# A two-helix minibinder against an archaeal CBS domain protein

A histidine stands among the leucines and alanines of the binding site on this archaeal CBS domain-containing protein. The site is largely helical, with lysines, arginines and an aspartate around its nonpolar surface. The starting binder, a 64-residue minibinder, lay across it with two helices.

Target sequence: MATRPFLRKSSKAKAVGKKVREVLCGNVMQHPHSLLWTDSMATVLDVLTKHDWDHVFIVDQDGAPMGRIHAVDLLKLVAKKTVNRDVAWMHSIPAQQALTHPPMTVRATTPLLKAGALMLTHDLNQIGVVDEEGALIGVVGHNTVARVLPRFLL

Starting binder sequence: HKTPLEMEKELLKKAIDILNKYGVNLDGDGSEEDDEKYYDAMEEFRNTFLKYWPEIKEYLEKHQ

Computed backbone of the complex, before any changes:
């Protein structure tokens, strides 16, 4: 039987500060994906269809998240409001009127793995990061976790 | 064939499931008991991760 040349387990007390669960969202977050409350639904549709996002955050004039719009719920709204294939209405409806979900956010001090667990629980591809004033300052996603984990396993 | 998003989600799910299996506090609490649970869980996850690492590495290099 081969022994593991792996002394890290026997010296775990000395490895303080080198754990993946100590990585905070603020350490690894990316630029947030958001639109203003006054942006049109046409803009919302454009953003969601051009990116691999399941939702977009809608923020107020201070950058605070007001909620999010899911692509699925946007499609339901389009189906309900579109008459005779006329989608011109989308340019006249501001994003705030189409909000379908409250904001799902964490703090910059939230451990990345907790944000990951929240994403799994709520079936989200990403979750927003807010500052102490509640302004949206970042985003973390499944890709964020996937890029961070190898640093701690190799 | 899994998509890049499915691979990322699966990696996260495996990590969280194994950490939960060992009862690891995701915040940490500084106790030696919780630290030992953490390292045991990460060792199990590492063994799983290494099985899939060639595929994951290729994906990560392609989708920076």
């Amino acid at each position: 039987m081969a022994t593991r040349p792996f002394l890290r387990k026997s010296s775990k007390a000395k490895a303080v500060g080198k754990k993946v669960r100590e990585v905070l969202c603020g350490n690894v977050m990316q630029h947030p994906h958001s639109l203003l409350w006054t942006d049109s639904m046409a803009t919302v549709l454009d953003v969601l269809t051009k990116h691999d996002w399941d939702h977009v955050f809608i923020v107020d004039q201070d950058g605070a998240p007001m909620g999010r719009i899911h692509a699925v719920d946007l499609l339901k709204l389009v189906a309900k409001k579109t008459v005779n294939r006329d989608v011109a209405w989308m340019h006249s409806i501001p994003a705030q009127q189409a909000l379908t979900h409250p904001p799902m956010t964490v703090r910059a001090t939230t451990p990345l793995l907790k944000a990951g667990a929240l994403m799994l629980t709520h079936d989200l591809n990403q979750i927003g990061v807010v500052d102490e004033e509640g302004a949206l300052i970042g985003v973390v996603g499944h890709n964020t976790v996937a890029r961070v984990l190898p640093r701690f396993l190799l | 064939h899994k998509t890049p998003l499915e691979m990322e989600k699966e990696l996260l799910k495996k990590a969280i499931d194994i950490l939960n299996k060992y009862g690891v506090n995701l915040d940490g609490d500084g106790s030696e008991e919780d630290d030992e649970k953490y390292y045991d869980a990460m060792e199990e996850f590492r063994n799983t991760f290494l099985k899939y690492w060639p595929e994951i590495k290729e994906y990560l290099e392609k989708h920076q």

Nothing was tested at the bench: all structures and effects on binding came from computation. Each mutant was made from the best design at that point, called the baseline, and compared with it. All changes were in the binder.

## The surface around target His142 and Leu120

The first mutant was K9E+D27Q+Y39K+N47T. In helix 1, binder Lys9 had formed a salt bridge with target Asp123 and rested against Leu120 and His142, while binder Asp27 had paired with target Lys114. In helix 2, Tyr39 had touched target Arg8 and Lys19, and Asn47 had no lasting partner. Predicted binding was far down against the baseline, and no reliable pose emerged. Placing glutamate beside an aspartate and neutralizing Asp27 could have cost both salt bridges, though no single change could be blamed.

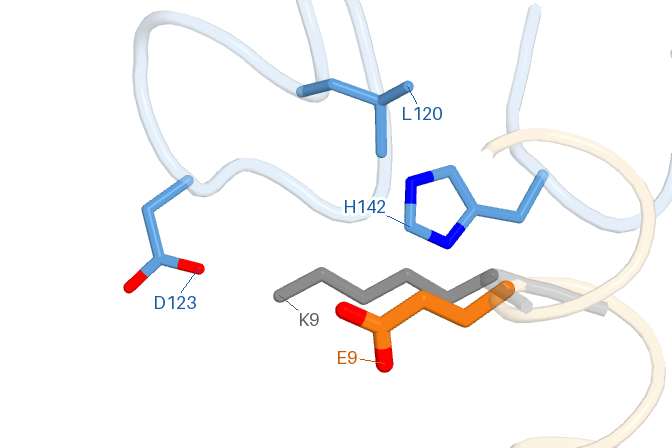
K9E beside target Leu120, Asp123 and His142, with the old side chain in gray, the new one in orange and target residues in blue. The close-ups each come from a single predicted structure, whose polar contacts are dashed; the text follows the consensus of the predictions, so the two can differ.

Next came L5V+L12Y+D40Y+Q64Y. Binder Leu5 had leaned on target Asn125, and Leu12 had sat among target Gly116, Leu120, His142 and Val145. Asp40 had no regular contact, and the terminal Gln64 only grazed target Arg147. In silico, affinity declined steeply, and the binder could not be placed with confidence. Tyrosine may have been too large for the hollow that held Leu12, but its effect was not separated from the others.

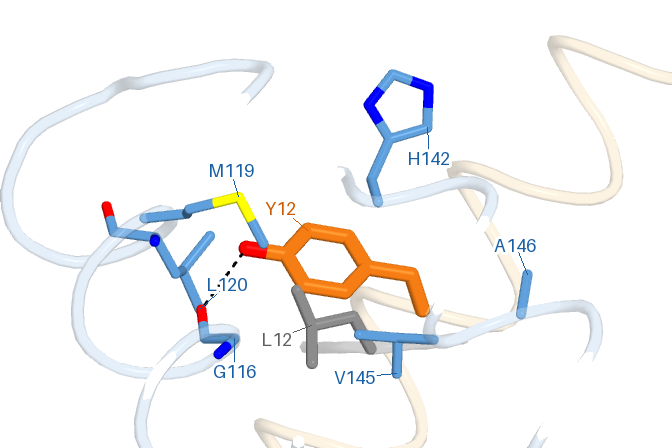
L12Y with target Gly116, Met119, Leu120, His142, Val145 and Ala146.

I16V shortened a helix 1 side chain that had packed against target Leu113, Ala117 and Leu120. Binding dropped, per the model, which found no dependable pose. Valine keeps the branching of isoleucine but is a carbon shorter, so it probably filled this nonpolar patch less well.

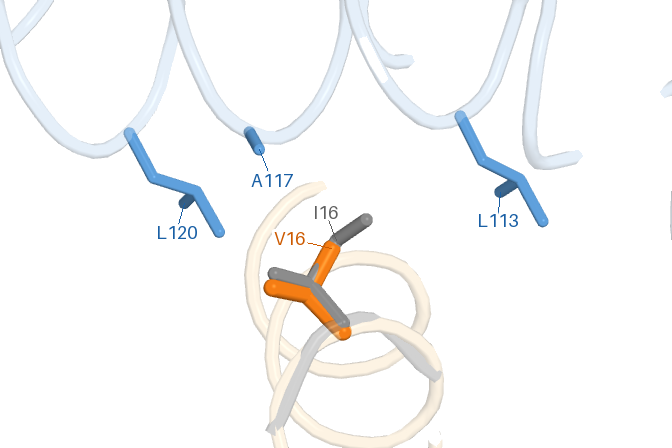
I16V facing target Leu113, Ala117 and Leu120.

L5I altered the residue near the start of helix 1 that had rested on target Asn125. With this change, binding was expected to stay flat. Ile5 only brushed Asn125, suggesting that close packing at this edge contributed little. The baseline kept Leu5.

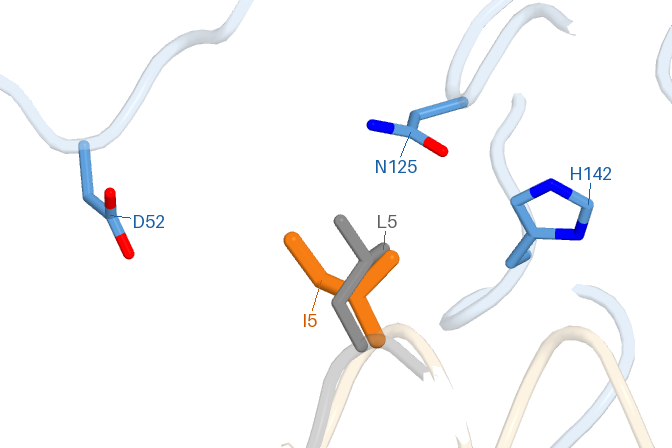
L5I near target Asp52, Asn125 and His142.

## Helix 2 and the end of helix 1

In D40Q+E43F+L50E+Q64E, the main contact at stake was that of binder Glu43 with target Phe6. Leu50 and Gln64 had been only lightly in touch with target Leu154 and Arg147, respectively, and Asp40 had no consistent partner. Computed binding was sharply down, with no trustworthy pose. A charge at position 50 may have been unwelcome near a target leucine, but the earlier contacts were too sparse to explain the loss.

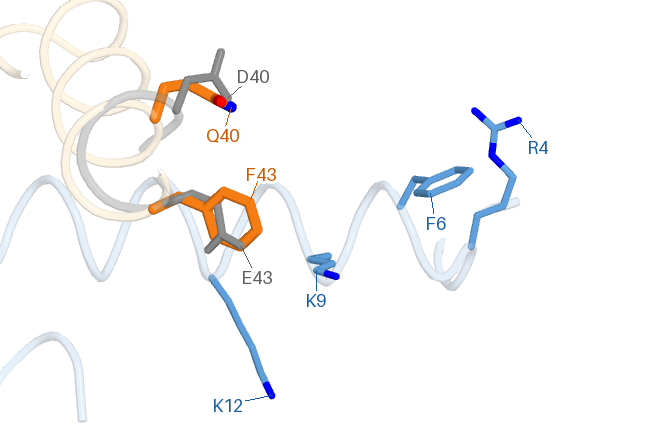
E43F and D40Q with target Arg4, Phe6, Lys9 and Lys12.

D27W replaced the aspartate at the end of helix 1 that had made a salt bridge with target Lys114. Modelled affinity declined relative to the baseline. The tryptophan lay against target Thr110, Pro111 and Lys114, but in this pose the added packing apparently did not repay the lost charge pair.

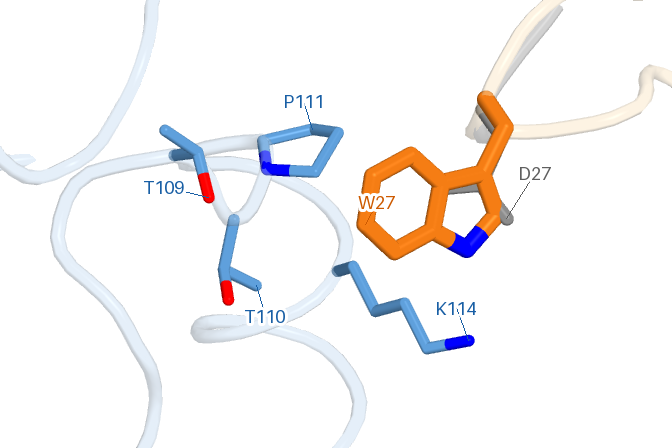
D27W beside target Thr109, Thr110, Pro111 and Lys114.

R46F changed a helix 2 arginine that had packed on target Leu153 and hydrogen-bonded to its backbone, while lying close to the like charge of target Arg4. Binding dropped in the prediction, and the pose became uncertain. A phenylalanine side chain cannot donate a hydrogen bond, and that loss may have outweighed any relief from repulsion.

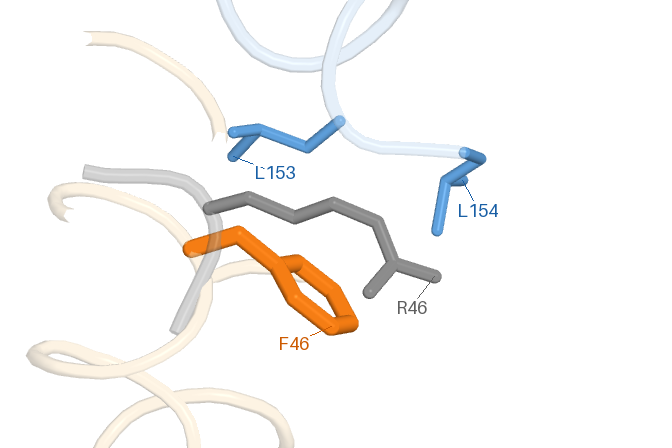
R46F next to target Leu153 and Leu154.

N25G removed a side chain late in helix 1, where binder Asn25 had shared a backbone hydrogen bond with target Arg21. Binding was predicted to go up, and this mutant became the baseline. Gly25 kept the hydrogen bond. Binder Leu5 gained contact with target His142, while binder Lys9 left Leu120 and Ile16 left both Leu113 and Leu120. These contacts did not clearly explain the gain, although glycine may have let the end of the helix settle more easily.

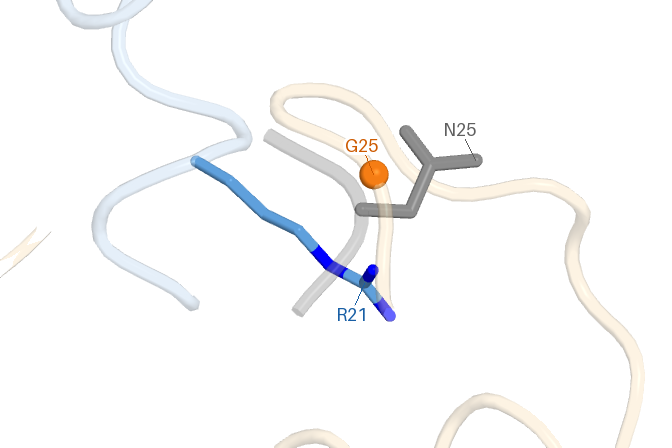
N25G with target Arg21.

## The nonpolar face of the two helices

E8M+D29P+Y39S+N47K touched both helices and the loop between them. Binder Glu8 had packed against target His142, Asn143 and Ala146, and Tyr39 against target Lys19. Neither Asp29 nor Asn47 had a stable contact. Predicted binding was up, and the whole set was carried forward.

Met8 lay on His142 and Ala146, Ser39 skimmed target Lys9, Ser10 and Ala13, and Pro29 and Lys47 still had no steady partners. The pose shifted. Binder Leu19 reached target Gly17, binder Asp35 reached Lys14, and binder Leu26 moved from Leu113 and Lys114 to Arg21, which lost its hydrogen bond with Gly25. Methionine plausibly suited the partly nonpolar spot, and the small serine may have allowed the shift, but neither was tried alone.

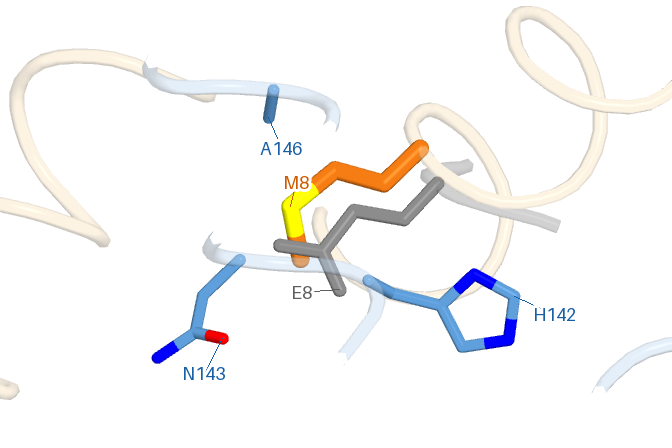
E8M against target His142, Asn143 and Ala146.

L12P put proline in the middle of helix 1, where leucine had packed on target Gly116, Leu120 and Val145. In silico, affinity fell far below the baseline. The binder took a different pose, with Pro12 against target Asp86. Proline lacks the backbone NH that a helix needs, so it probably distorted the helix as well as removing a central nonpolar contact.

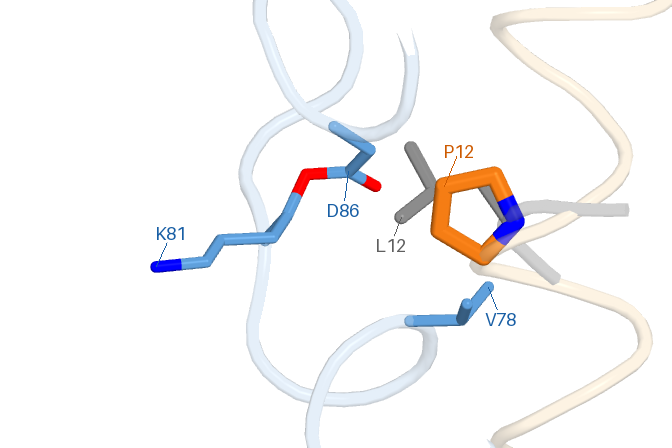
L12P shown with target Val78, Lys81 and Asp86.

The next mutant was M8L+K13I+L19M+Y59L. Binder Met8 had touched target His142 and Ala146, Lys13 had lain along Leu120, and Leu19 had met Gly17 and Arg21. Tyr59 had no persistent contact. Binding dropped heavily, per the model, leaving no credible pose. All the new side chains were hydrophobic, which suggested that nonpolar character alone was not enough, though the responsible change remained unknown.

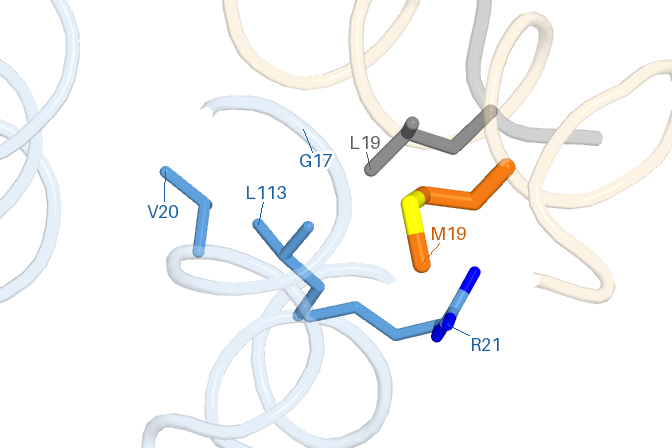
L19M near target Gly17, Val20, Arg21 and Leu113.

F49M replaced a helix 2 ring that had covered target Leu149, Pro150, Leu153 and Leu154. Binding was expected to stay about level. Met49 held on to Leu149 and Leu153 only, and binder Leu26 gained a backbone hydrogen bond with target Lys18. A flexible nonpolar chain seemed an adequate substitute, but with no clear gain, Phe49 stayed.

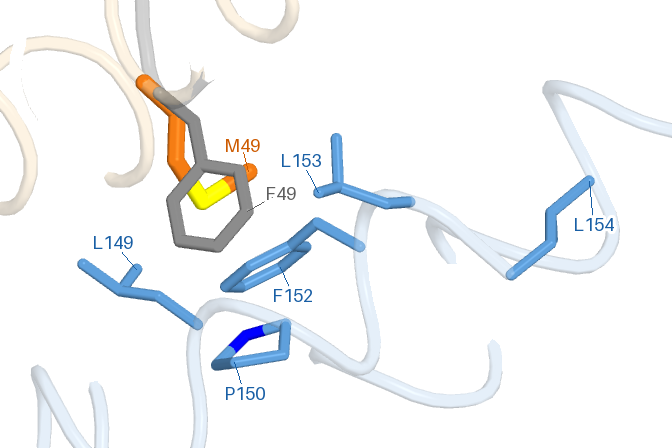
F49M among target Leu149, Pro150, Phe152, Leu153 and Leu154.

One turn farther along, W53F shrank the ring that had rested on target Pro150 and Leu154. Computed binding was far down, and no convincing complex formed. The broader indole may have been needed to reach the target or to support the packing between the binder's helices.

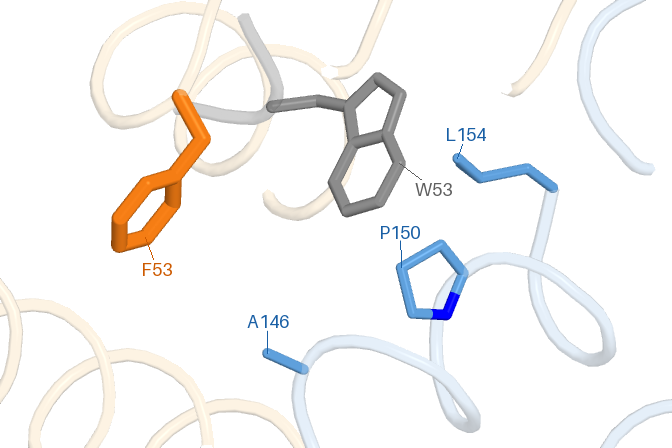
W53F with target Ala146, Pro150 and Leu154.

I16Y returned to helix 1, where binder Ile16 now packed only on target Ala117. Modelled affinity declined severely, without a reliable pose. A long aromatic side chain with a polar tip probably could not fit so close to the target helix.

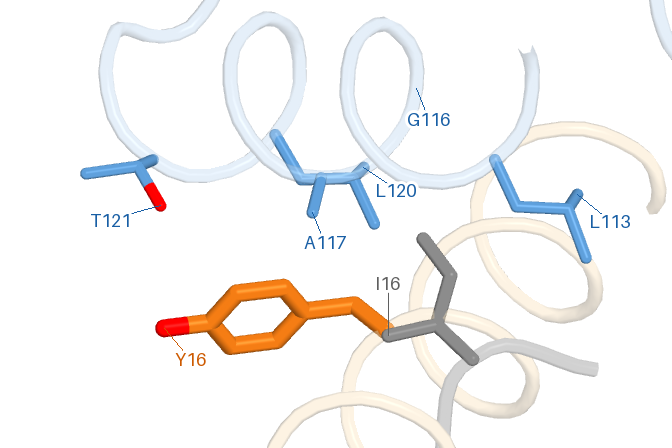
I16Y facing target Leu113, Gly116, Ala117, Leu120 and Thr121.

I16L replaced the same residue, opposite target Ala117, with its isomer. Binding dropped steeply in the prediction, and the pose was again unresolved. Since leucine matches isoleucine in size and valine matches it in branching, this position appeared to need both features together.

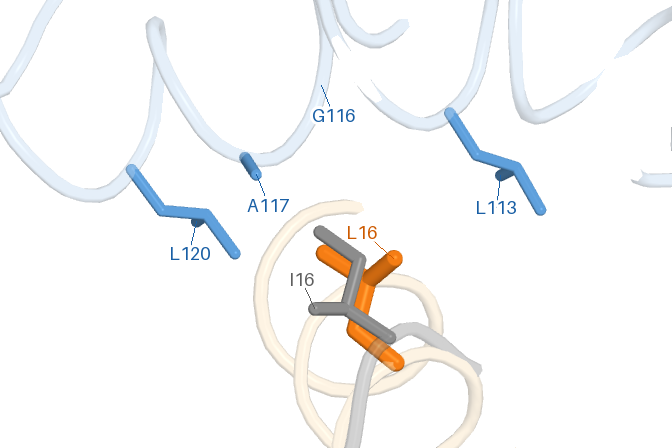
I16L facing target Leu113, Gly116, Ala117 and Leu120.

## The target helix from Ala13 to Arg21

Y38H changed a helix 2 tyrosine that had packed on target Ala13 and Lys14 and hydrogen-bonded to the backbone of Ala13 and Gly17. Binding was predicted to go down by a wide margin. His38 scarcely reached Ala13, and binder Leu19 moved from target Gly17 to Leu113. The smaller, more polar ring lost both packing and hydrogen bonds, and either loss could have mattered.

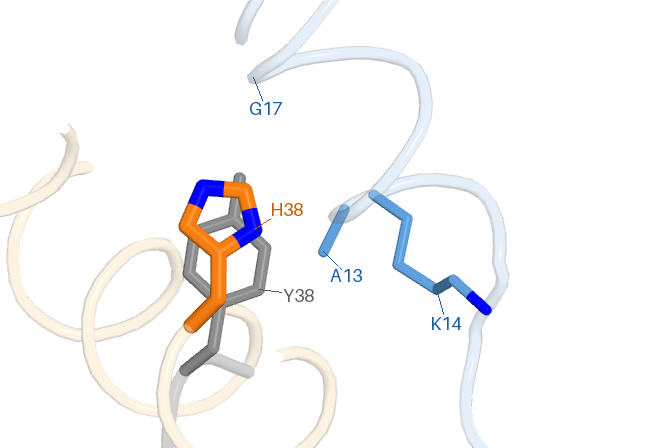
Y38H beside target Ala13, Lys14 and Gly17.

G25L restored a side chain at binder position 25, which in the shifted pose had shared a backbone hydrogen bond with target Lys14. Predicted binding was up, and Leu25 entered the baseline. It packed on Lys14 in place of the hydrogen bond, while binder Asp35 stopped packing there. The leucine probably gained by covering the hydrocarbon part of the lysine. The earlier benefit of glycine had arisen in another pose, with position 25 facing Arg21.

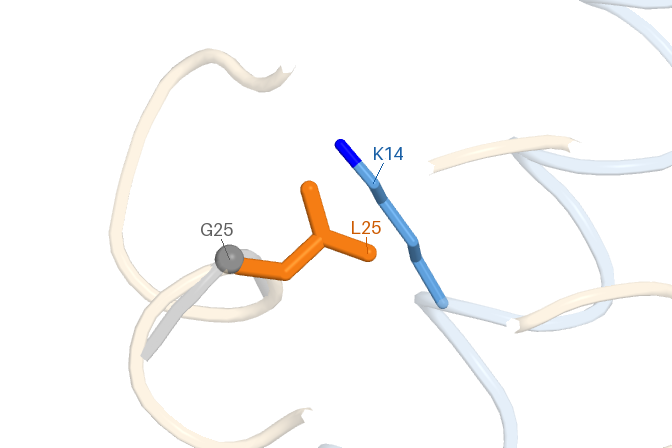
G25L with target Lys14.

Y38F removed the hydroxyl from binder Tyr38, which now packed on target Ala13 and Lys14 and hydrogen-bonded to the backbone of Ala13. In silico, affinity was on par with the baseline, which kept the tyrosine. Phe38 retained the packing, although binder Leu19 lost target Gly17 and Leu25 lost Lys14. Set beside the histidine result, this suggested that a large nonpolar ring mattered more than the hydrogen bond.

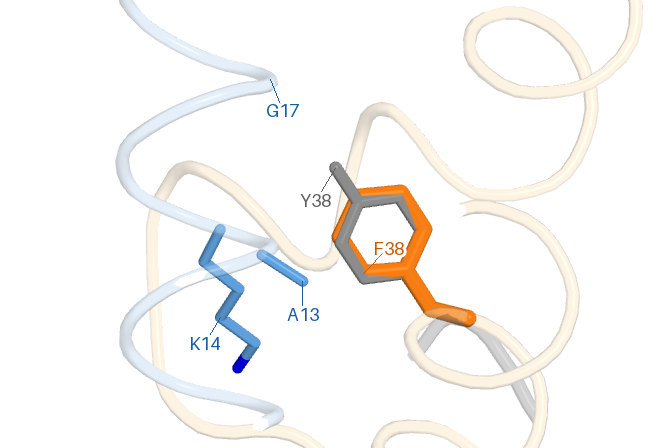
Y38F beside target Ala13, Lys14 and Gly17.

D27W was tried again, with binder Asp27 now in a salt bridge to target Arg21. Binding held steady, per the model, and Asp27 was retained. Trp27 packed on target Lys18, binder Leu19 gained Val20 and Arg21, and binder Asp40 formed a salt bridge with target Arg8. These contacts may have offset the lost charge pair, which the tryptophan had not managed in the earlier pose.

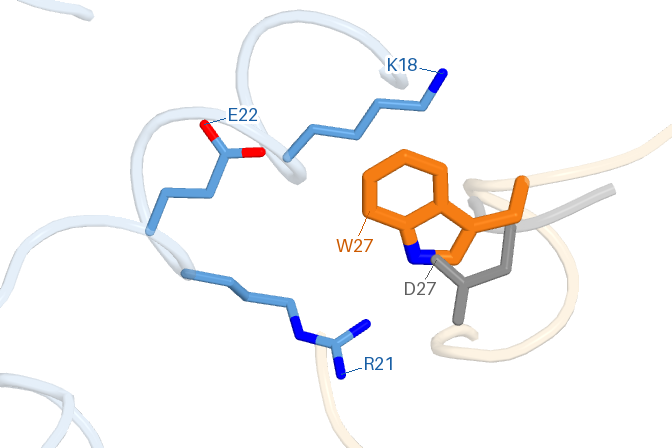
D27W near target Lys18, Arg21 and Glu22.

## The whole interface

The best design was the G25L mutant, which differed from the start by E8M+N25L+D29P+Y39S+N47K. Its predicted binding was far better than that of the starting binder, and its interface was modelled with confidence.

Final binder sequence: HKTPLEMMKELLKKAIDILNKYGVLLDGPGSEEDDEKYSDAMEEFRKTFLKYWPEIKEYLEKHQ

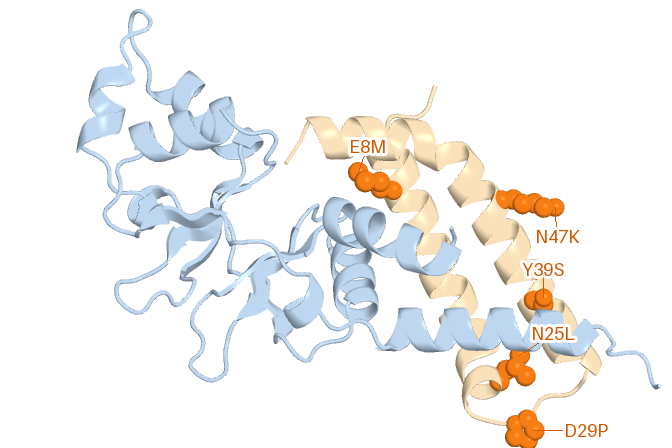
The final complex, with the target in pale blue, the binder in pale orange and side chains that differ from the start as orange spheres.

The predictions favored a closely fitted nonpolar face on helix 1, with binder Leu12 against target Gly116, Leu120 and Val145, and isoleucine specifically at position 16 over Ala117. Leucine at 25 suited target Lys14. Met8 covered target His142 and Ala146, though its benefit was seen only alongside other changes.

On helix 2, they favored a large nonpolar ring, tyrosine or phenylalanine, at 38 against target Ala13 and Lys14. Around target Leu149 to Leu154, they favored arginine at 46 for the backbone of Leu153, phenylalanine or methionine at 49, and tryptophan at 53. Salt bridges lined the rim, joining binder Lys9 to target Asp123, Asp27 to Arg21 and Asp35 to Lys14. Only the pairing at position 27 was probed alone, and its value depended on the pose.

The predictions argued against proline at 12, reshaping Ile16, histidine at 38, and phenylalanine at 46 or 53. Added hydrophobic bulk was no general remedy, and the fit of each side chain to its own patch of the target appeared to count for more.